User: How can a small helical binder cover a site where exposed hydrophobic side chains lie among arginines, lysines and acidic loops? The target is a minor tail protein from an unclassified Caudoviricetes virus, possibly just one domain.

Target: MATRTDKRKSFLHGVFVTAMEGGIGYWSVAEEYHWSLGDGMTGVRVPDDDIDGFYAVLESAEDDWGVEEAFVAETGEVQPITETQSLRLDIAVIERGVNLLVDKVIAATKSEDPSAPFSRTYLRQFVQAWLSDGDDGDYDADVADMVAQLGLFGEVVYA

Starting minibinder: LYSLFNPEPDEGMSNEEYLEILKEILELVKEYKKVKKDLDQKTIDDFIEAIKFRIEVVKKLLAQ

Predicted structure:
Amino acid sequence: MATRTDKRKSFLHGVFVTAMEGGIGYWSVAEEYHWSLGDGMTGVRVPDDDIDGFYAVLESAEDDWGVEEAFVAETGEVQPITETQSLRLDIAVIERGVNLLVDKVIAATKSEDPSAPFSRTYLRQFVQAWLSDGDDGDYDADVADMVAQLGLFGEVVYA
Amino acid sequence: LYSLFNPEPDEGMSNEEYLEILKEILELVKEYKKVKKDLDQKTIDDFIEAIKFRIEVVKKLLAQ
């Protein structure tokens, strides 16, 4: 799939903004935050190339990152990181995080352990948001936080 | 203390209630599969199978 639909782009942008504005501030500090195309509008109508204009440059809120590697969308690879380098959170990272979260939900759902590892109500709301490109359902800053961490680190590092 | 989603609102929920929520999610995913063609269909099918598996796990627990 080479090109995202406009609705999918809008959904991913919404998750990105939710993460930046409510979800990740306890473990990151935004050195740069680019959420709009200079007119105050958010991704309701996003041409194919404009999605690249939405990104943040993050520093660790602590002395250093709690991990040794992170995903870099420009190369499409997980790469070693230094303890203090900045990290780029962009739409591609968010997309990776959404896909990984869905994989984790599927894996957790397959478990023979009858205990639910997640909110049973929020699971339904998230699934609906994911399938509908945000037209229905819901998600909160905690979900957006998990998406950002999964997209960058491949796991939820901060809780 | 921390989970992927706020589990505290779900604490004390019966297994009967959990089973009904799982059935609701299954129907939701099946209905979206009929119309949502731009998402990976294998992922949607994997989710359907996972929910069906989970429903059977909870049914077995309730049958004890």

Expert: It has to bury the greasy surface while leaving charged groups either wet or paired. All structures and outcomes here are computed predictions, untested by experiment. Each variant is built on and compared with the reference, the best design so far.

User: Binder D10 rests on target R120 and hydrogen-bonds to its backbone, while binder D38 touches target T5 near the like-charged D133. Is D10P with D38E better, worse or a tie?

Expert: Far worse, by prediction. The binder shifts, and E38 hydrogen-bonds to target T5, but P10 holds nothing and binder F5 leaves target F118 and M146. Proline may distort the loop, though the two mutations aren't separated.

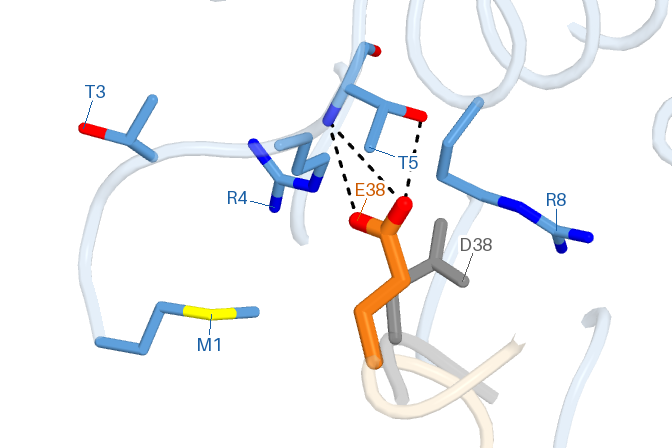
D38E near target T5 and R8, with the old binder overlaid on the new pose, the old side chain gray, the new orange and target residues blue. Throughout, dashed lines are the polar contacts of just the one model drawn; a bond that most other predictions lack is treated as absent in the text.

User: Binder L4 touches target L101 and M146, and binder V57 meets target E112 and P114. Is L4V with V57T worth pursuing?

Expert: No, it is predicted to bind worse. V4 trades target L101 for Y122, and T57 keeps only P114. Shorter reach in the loop or added polarity in the second helix could be responsible.

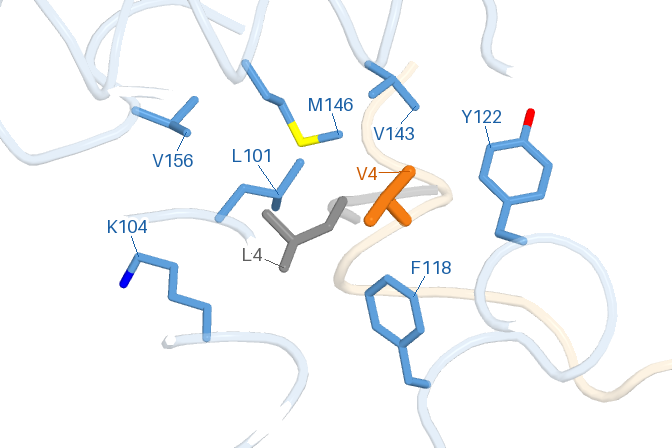
L4V among target L101, Y122 and M146.

User: Binder F5 sits against target V105, F118 and M146, and binder L61 against target P114. Is F5H with L61K a gain, a loss or neutral?

Expert: Neutral in the model, so the reference stands. Neither new residue keeps a stable contact, but the binder moves and its Y18 hydrogen-bonds to target R124, which may compensate.

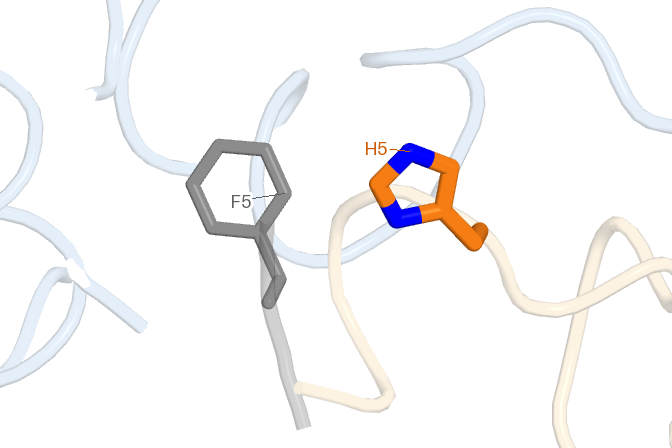
F5H, with the old binder overlaid on the new pose and no target residue near enough to draw.

User: In the binder's first helix, Y18 leans on target R120, and I25 on target L123 and R124. What does Y18F with I25S do to affinity?

Expert: It lowers predicted affinity. Both positions disengage, and the binder sits differently. Serine is probably too small and polar to replace isoleucine here, although its effect isn't isolated.

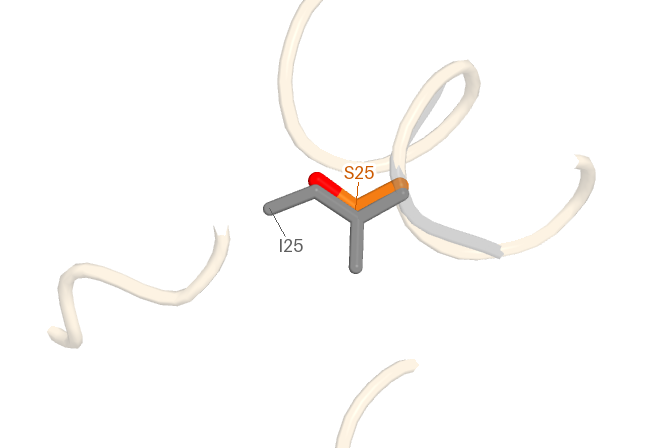
I25S, with the old binder overlaid on the new pose and no target residue within drawing range.

User: Binder E24 grazes target R124, and binder L39, between the helices, covers target W130 and L131. What's the verdict on E24T with L39V?

Expert: Unfavourable, with much weaker computed binding. T24 has no lasting contact, and V39 only skims target R8 and W130. Valine may fall short of the hydrophobic patch, and threonine tends to suit helices less than glutamate does.

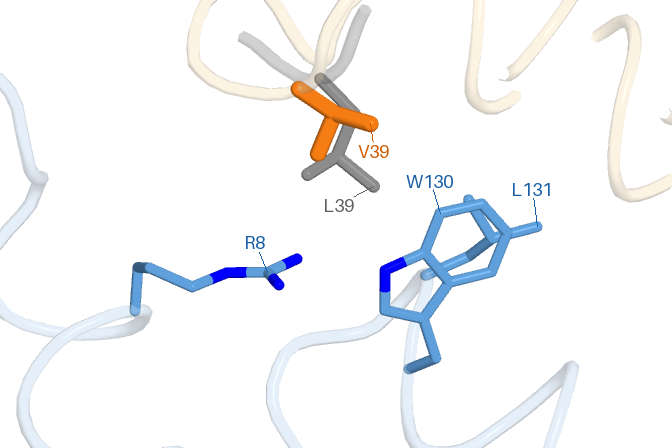
L39V beside target R8, W130 and L131.

User: Binder Y2 and N15 have no stable hold on the target. Is Y2S with N15D deleterious?

Expert: No, it is predicted to be advantageous, and this variant becomes the reference. S2 touches target M146, binder S3 picks up target Y122 and D140, and D15 brushes target R120. A smaller residue may let the N-terminus settle, while an acid complements the arginine. Either could contribute.

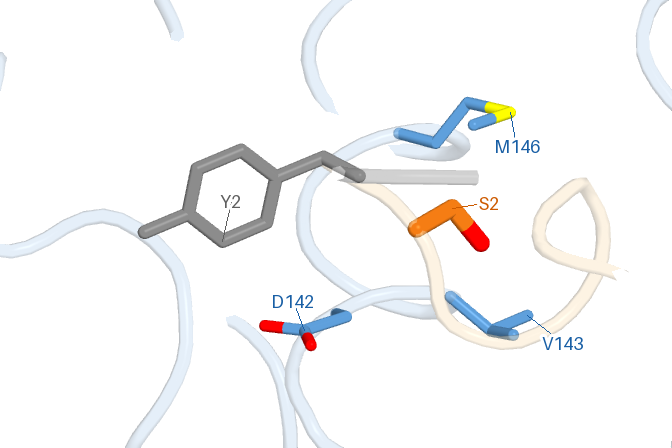
Y2S near target D142, V143 and M146, with the old binder overlaid on the new pose.

User: Binder D10 now hydrogen-bonds along target S119 to T121. Binder K36 pairs with target D133 but lies near the positive R8. How would you tag D10N with K36R: better, worse or tie?

Expert: Better in the prediction, so both mutations carry forward. N10 hydrogen-bonds to target R120. R36 keeps the salt bridge, avoids R8 and adds a hydrogen bond to the backbone of target L131. Arginine's broad tip plausibly serves two partners at once, but the credit belongs to the pair.

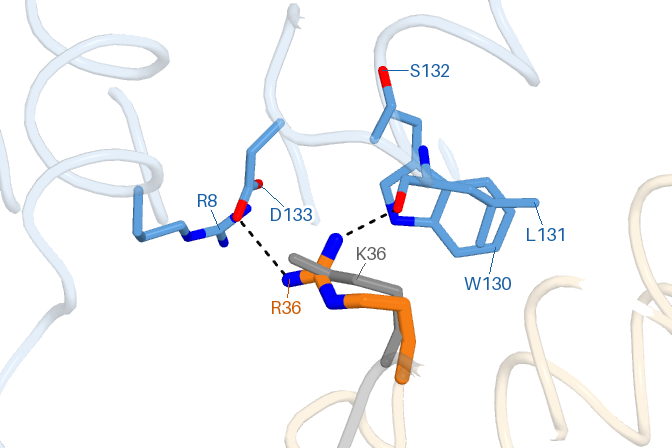
K36R with target R8, L131 and D133.

User: On the binder's second helix, F53 touches target K110 and E112, while R54 touches target T109 and bonds to the backbone of S111 and D113. Gain, loss or neutral for F53V with R54Q?

Expert: Neutral for modelled binding, and neither is kept. V53 retains target K110 and Q54 retains T109. The lost contacts may be worth little, or be offset by new ones at binder L4 and F5.

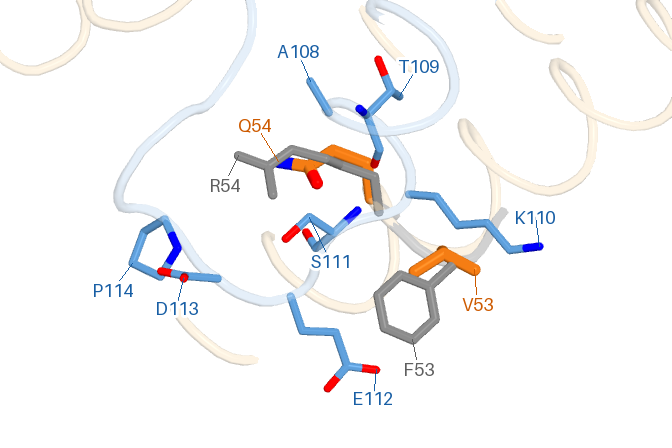
F53V and R54Q along target A108 to P114.

User: Binder L4 now touches target Y122 and F126 and shares a backbone hydrogen bond with S119. Binder M13 lies over target R120 and T121. Is L4V with M13Q worth pursuing?

Expert: No, expected binding is far worse. V4 touches only target M146, Q13 hardly reaches R120, and binder D15 loses a salt bridge to that arginine. Both L4V variants lose ground, suggesting that leucine's reach matters, though each includes another mutation.

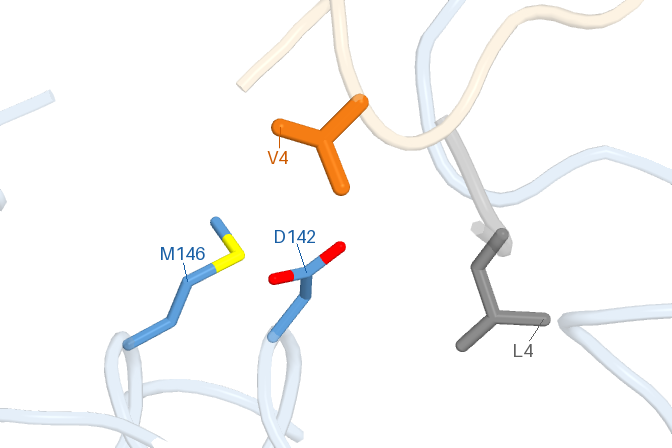
L4V near target D142 and M146, with the old binder overlaid on the new pose.

User: Binder Y18 rests on target R120, and binder F47 spans target V105, I106, T109, V127 and W130. What does Y18S with F47I do to affinity?

Expert: It lowers it in the model. S18 hydrogen-bonds to target R120, but binder M13 lets go of that residue. I47 meets target V102, I106 and W130, missing V127. Shrinking both side chains probably loosens the packing.

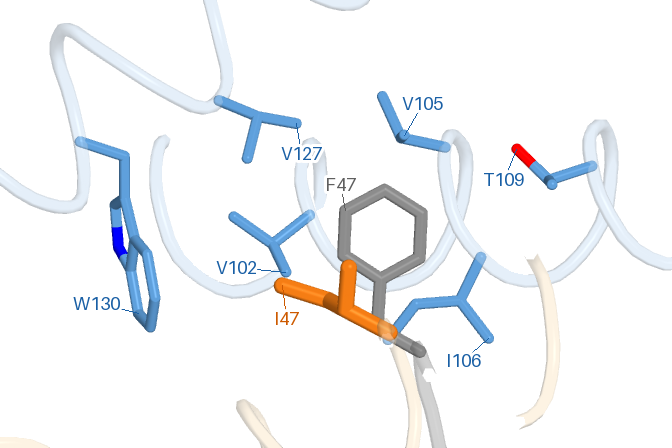
F47I among target V102, I106, V127 and W130.

User: Binder F5 now nestles among target L101, K104, V105, F118 and M146, and binder E24 forms a salt bridge with target R124. What's the verdict on F5L with E24P?

Expert: Unfavourable, with far weaker predicted binding. L5 merely grazes target P117, and the salt bridge disappears. Proline lacks the backbone NH that a helix needs, so it may compound the cost of the vacated pocket.

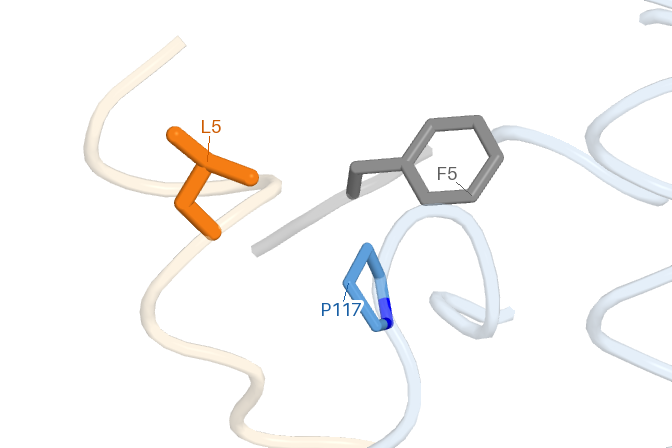
F5L near target P117, with the old binder overlaid on the new pose.

User: With binder Y18 still on target R120, and binder F47 on the patch around target I106, V127 and W130, is Y18F with F47M deleterious?

Expert: No, it is computed to be advantageous, and both join the reference. F18 keeps target R120 and adds L123, while M47 holds I106, V127 and W130. Flexible methionine may fit where branched isoleucine doesn't. Y18F also appears in the losing I25S variant, which points toward serine as the problem there without proving it.

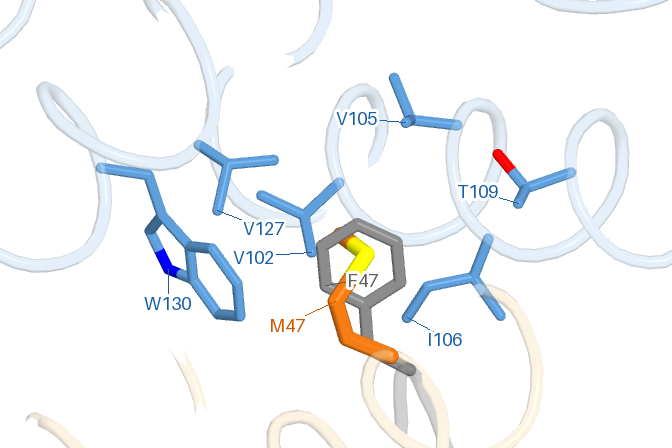
F47M among target I106, V127 and W130.

User: Binder I25 touches target L123, R124 and V127, and binder R54 bonds to the backbone of target T109 and S111. Better, worse or tie for I25L with R54Q?

Expert: A predicted tie, leaving the reference unchanged. L25 touches the same three residues, and Q54 keeps the bond to target T109. Leucine apparently supplies the hydrophobic bulk that serine lacks.

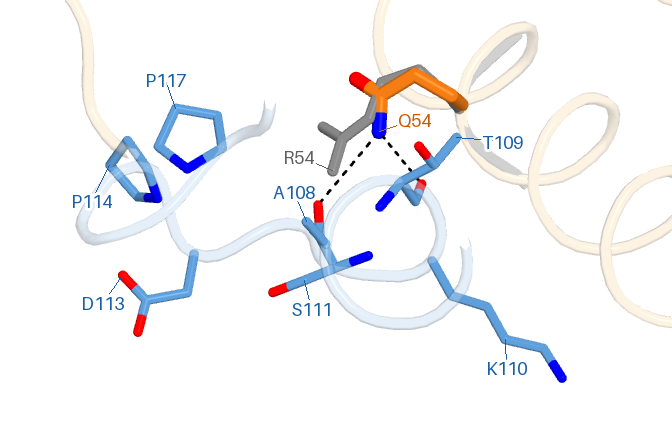
R54Q near target T109 and S111.

User: Binder V29 lies against target L131, and binder R54 still holds target T109 and S111. Is V29T with R54Q worth pursuing?

Expert: Not for binding, which is predicted to stay about the same, so neither is adopted. T29 still touches target L131, probably because threonine shares valine's shape, and Q54 again bonds to T109.

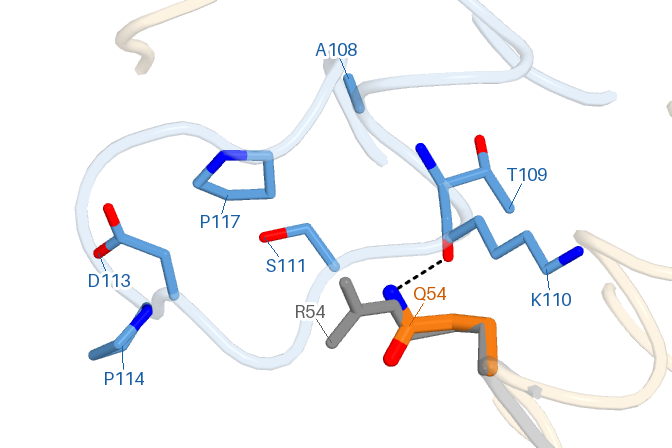
R54Q beside target T109, K110 and S111.

User: Binder F5 fills its pocket, now including target A108, and binder D15 pairs with target R120. Is F5L with D15Y a gain, a loss or neutral?

Expert: A loss in computed binding. L5 keeps only target M146. Y15 reaches target P114 and R120 but cannot form the salt bridge, and binder E11 releases target T121. Both the emptier pocket and the missing charge may count.

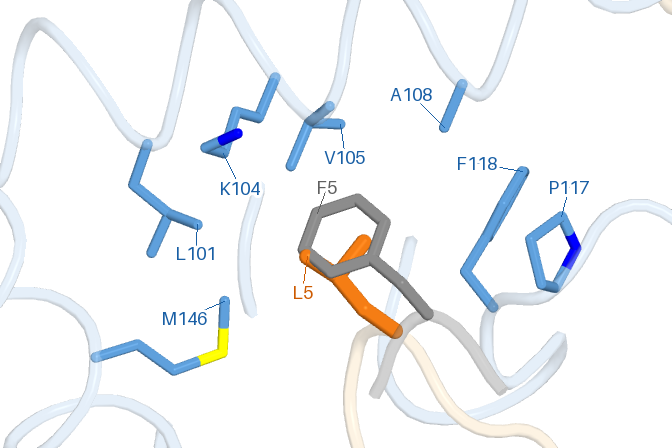
F5L with target L101, V105, F118 and M146.

User: Binder F5 occupies that same pocket, and binder Y32 covers target L131 and S132. What does F5R with Y32T do to affinity?

Expert: It lowers expected affinity. R5 touches only target M146, T32 only L131, and binder L4 loses its backbone bond to target S119. A charged side chain likely suits this mostly hydrophobic pocket poorly, although the smaller T32 may share the blame.

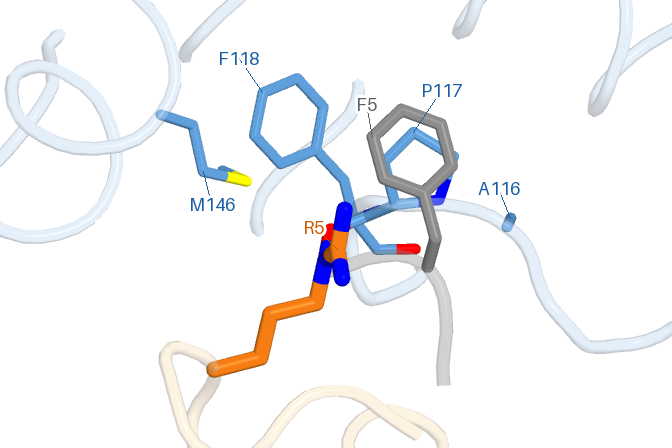
F5R near target P117, F118 and M146.

User: Which design comes out best overall?

Expert: The one carrying Y2S, D10N, N15D, Y18F, K36R and F47M. Its predicted binding is far better than the starting design's, and its interface is modelled with confidence.

Final sequence: LSSLFNPEPNEGMSDEEFLEILKEILELVKEYKKVRKDLDQKTIDDMIEAIKFRIEVVKKLLAQ

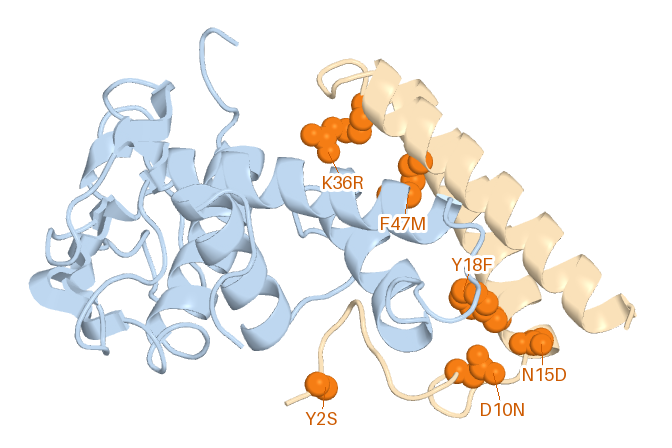
The final complex, with the target pale blue, the binder pale orange and side chains changed from the start as orange spheres.

User: What does this target want from a binder?

Expert: The predictions favor a hydrophobic face bordered by matched polar groups, though paired mutations leave individual roles inferred. In the binder's opening loop, they favor a small residue at 2, leucine at 4, and phenylalanine at 5 for the pocket around target V105, F118 and M146. Binder N10, M13, acidic D15 and aromatic F18 surround target R120, while binder E24 and R36 pair with target R124 and D133. Isoleucine or leucine at binder 25, leucine at 39 and methionine at 47 cover the target's I106, L123, V127, W130 and L131.

Binder positions 29, 53 and 54 appear more forgiving. The changes to avoid are proline at 10 or 24, shorter side chains at 4 or 39, and serine at 18 or 25. Replacing F5 is also risky: the leucine and arginine variants all lose predicted binding, and the histidine variant only ties, in a shifted pose.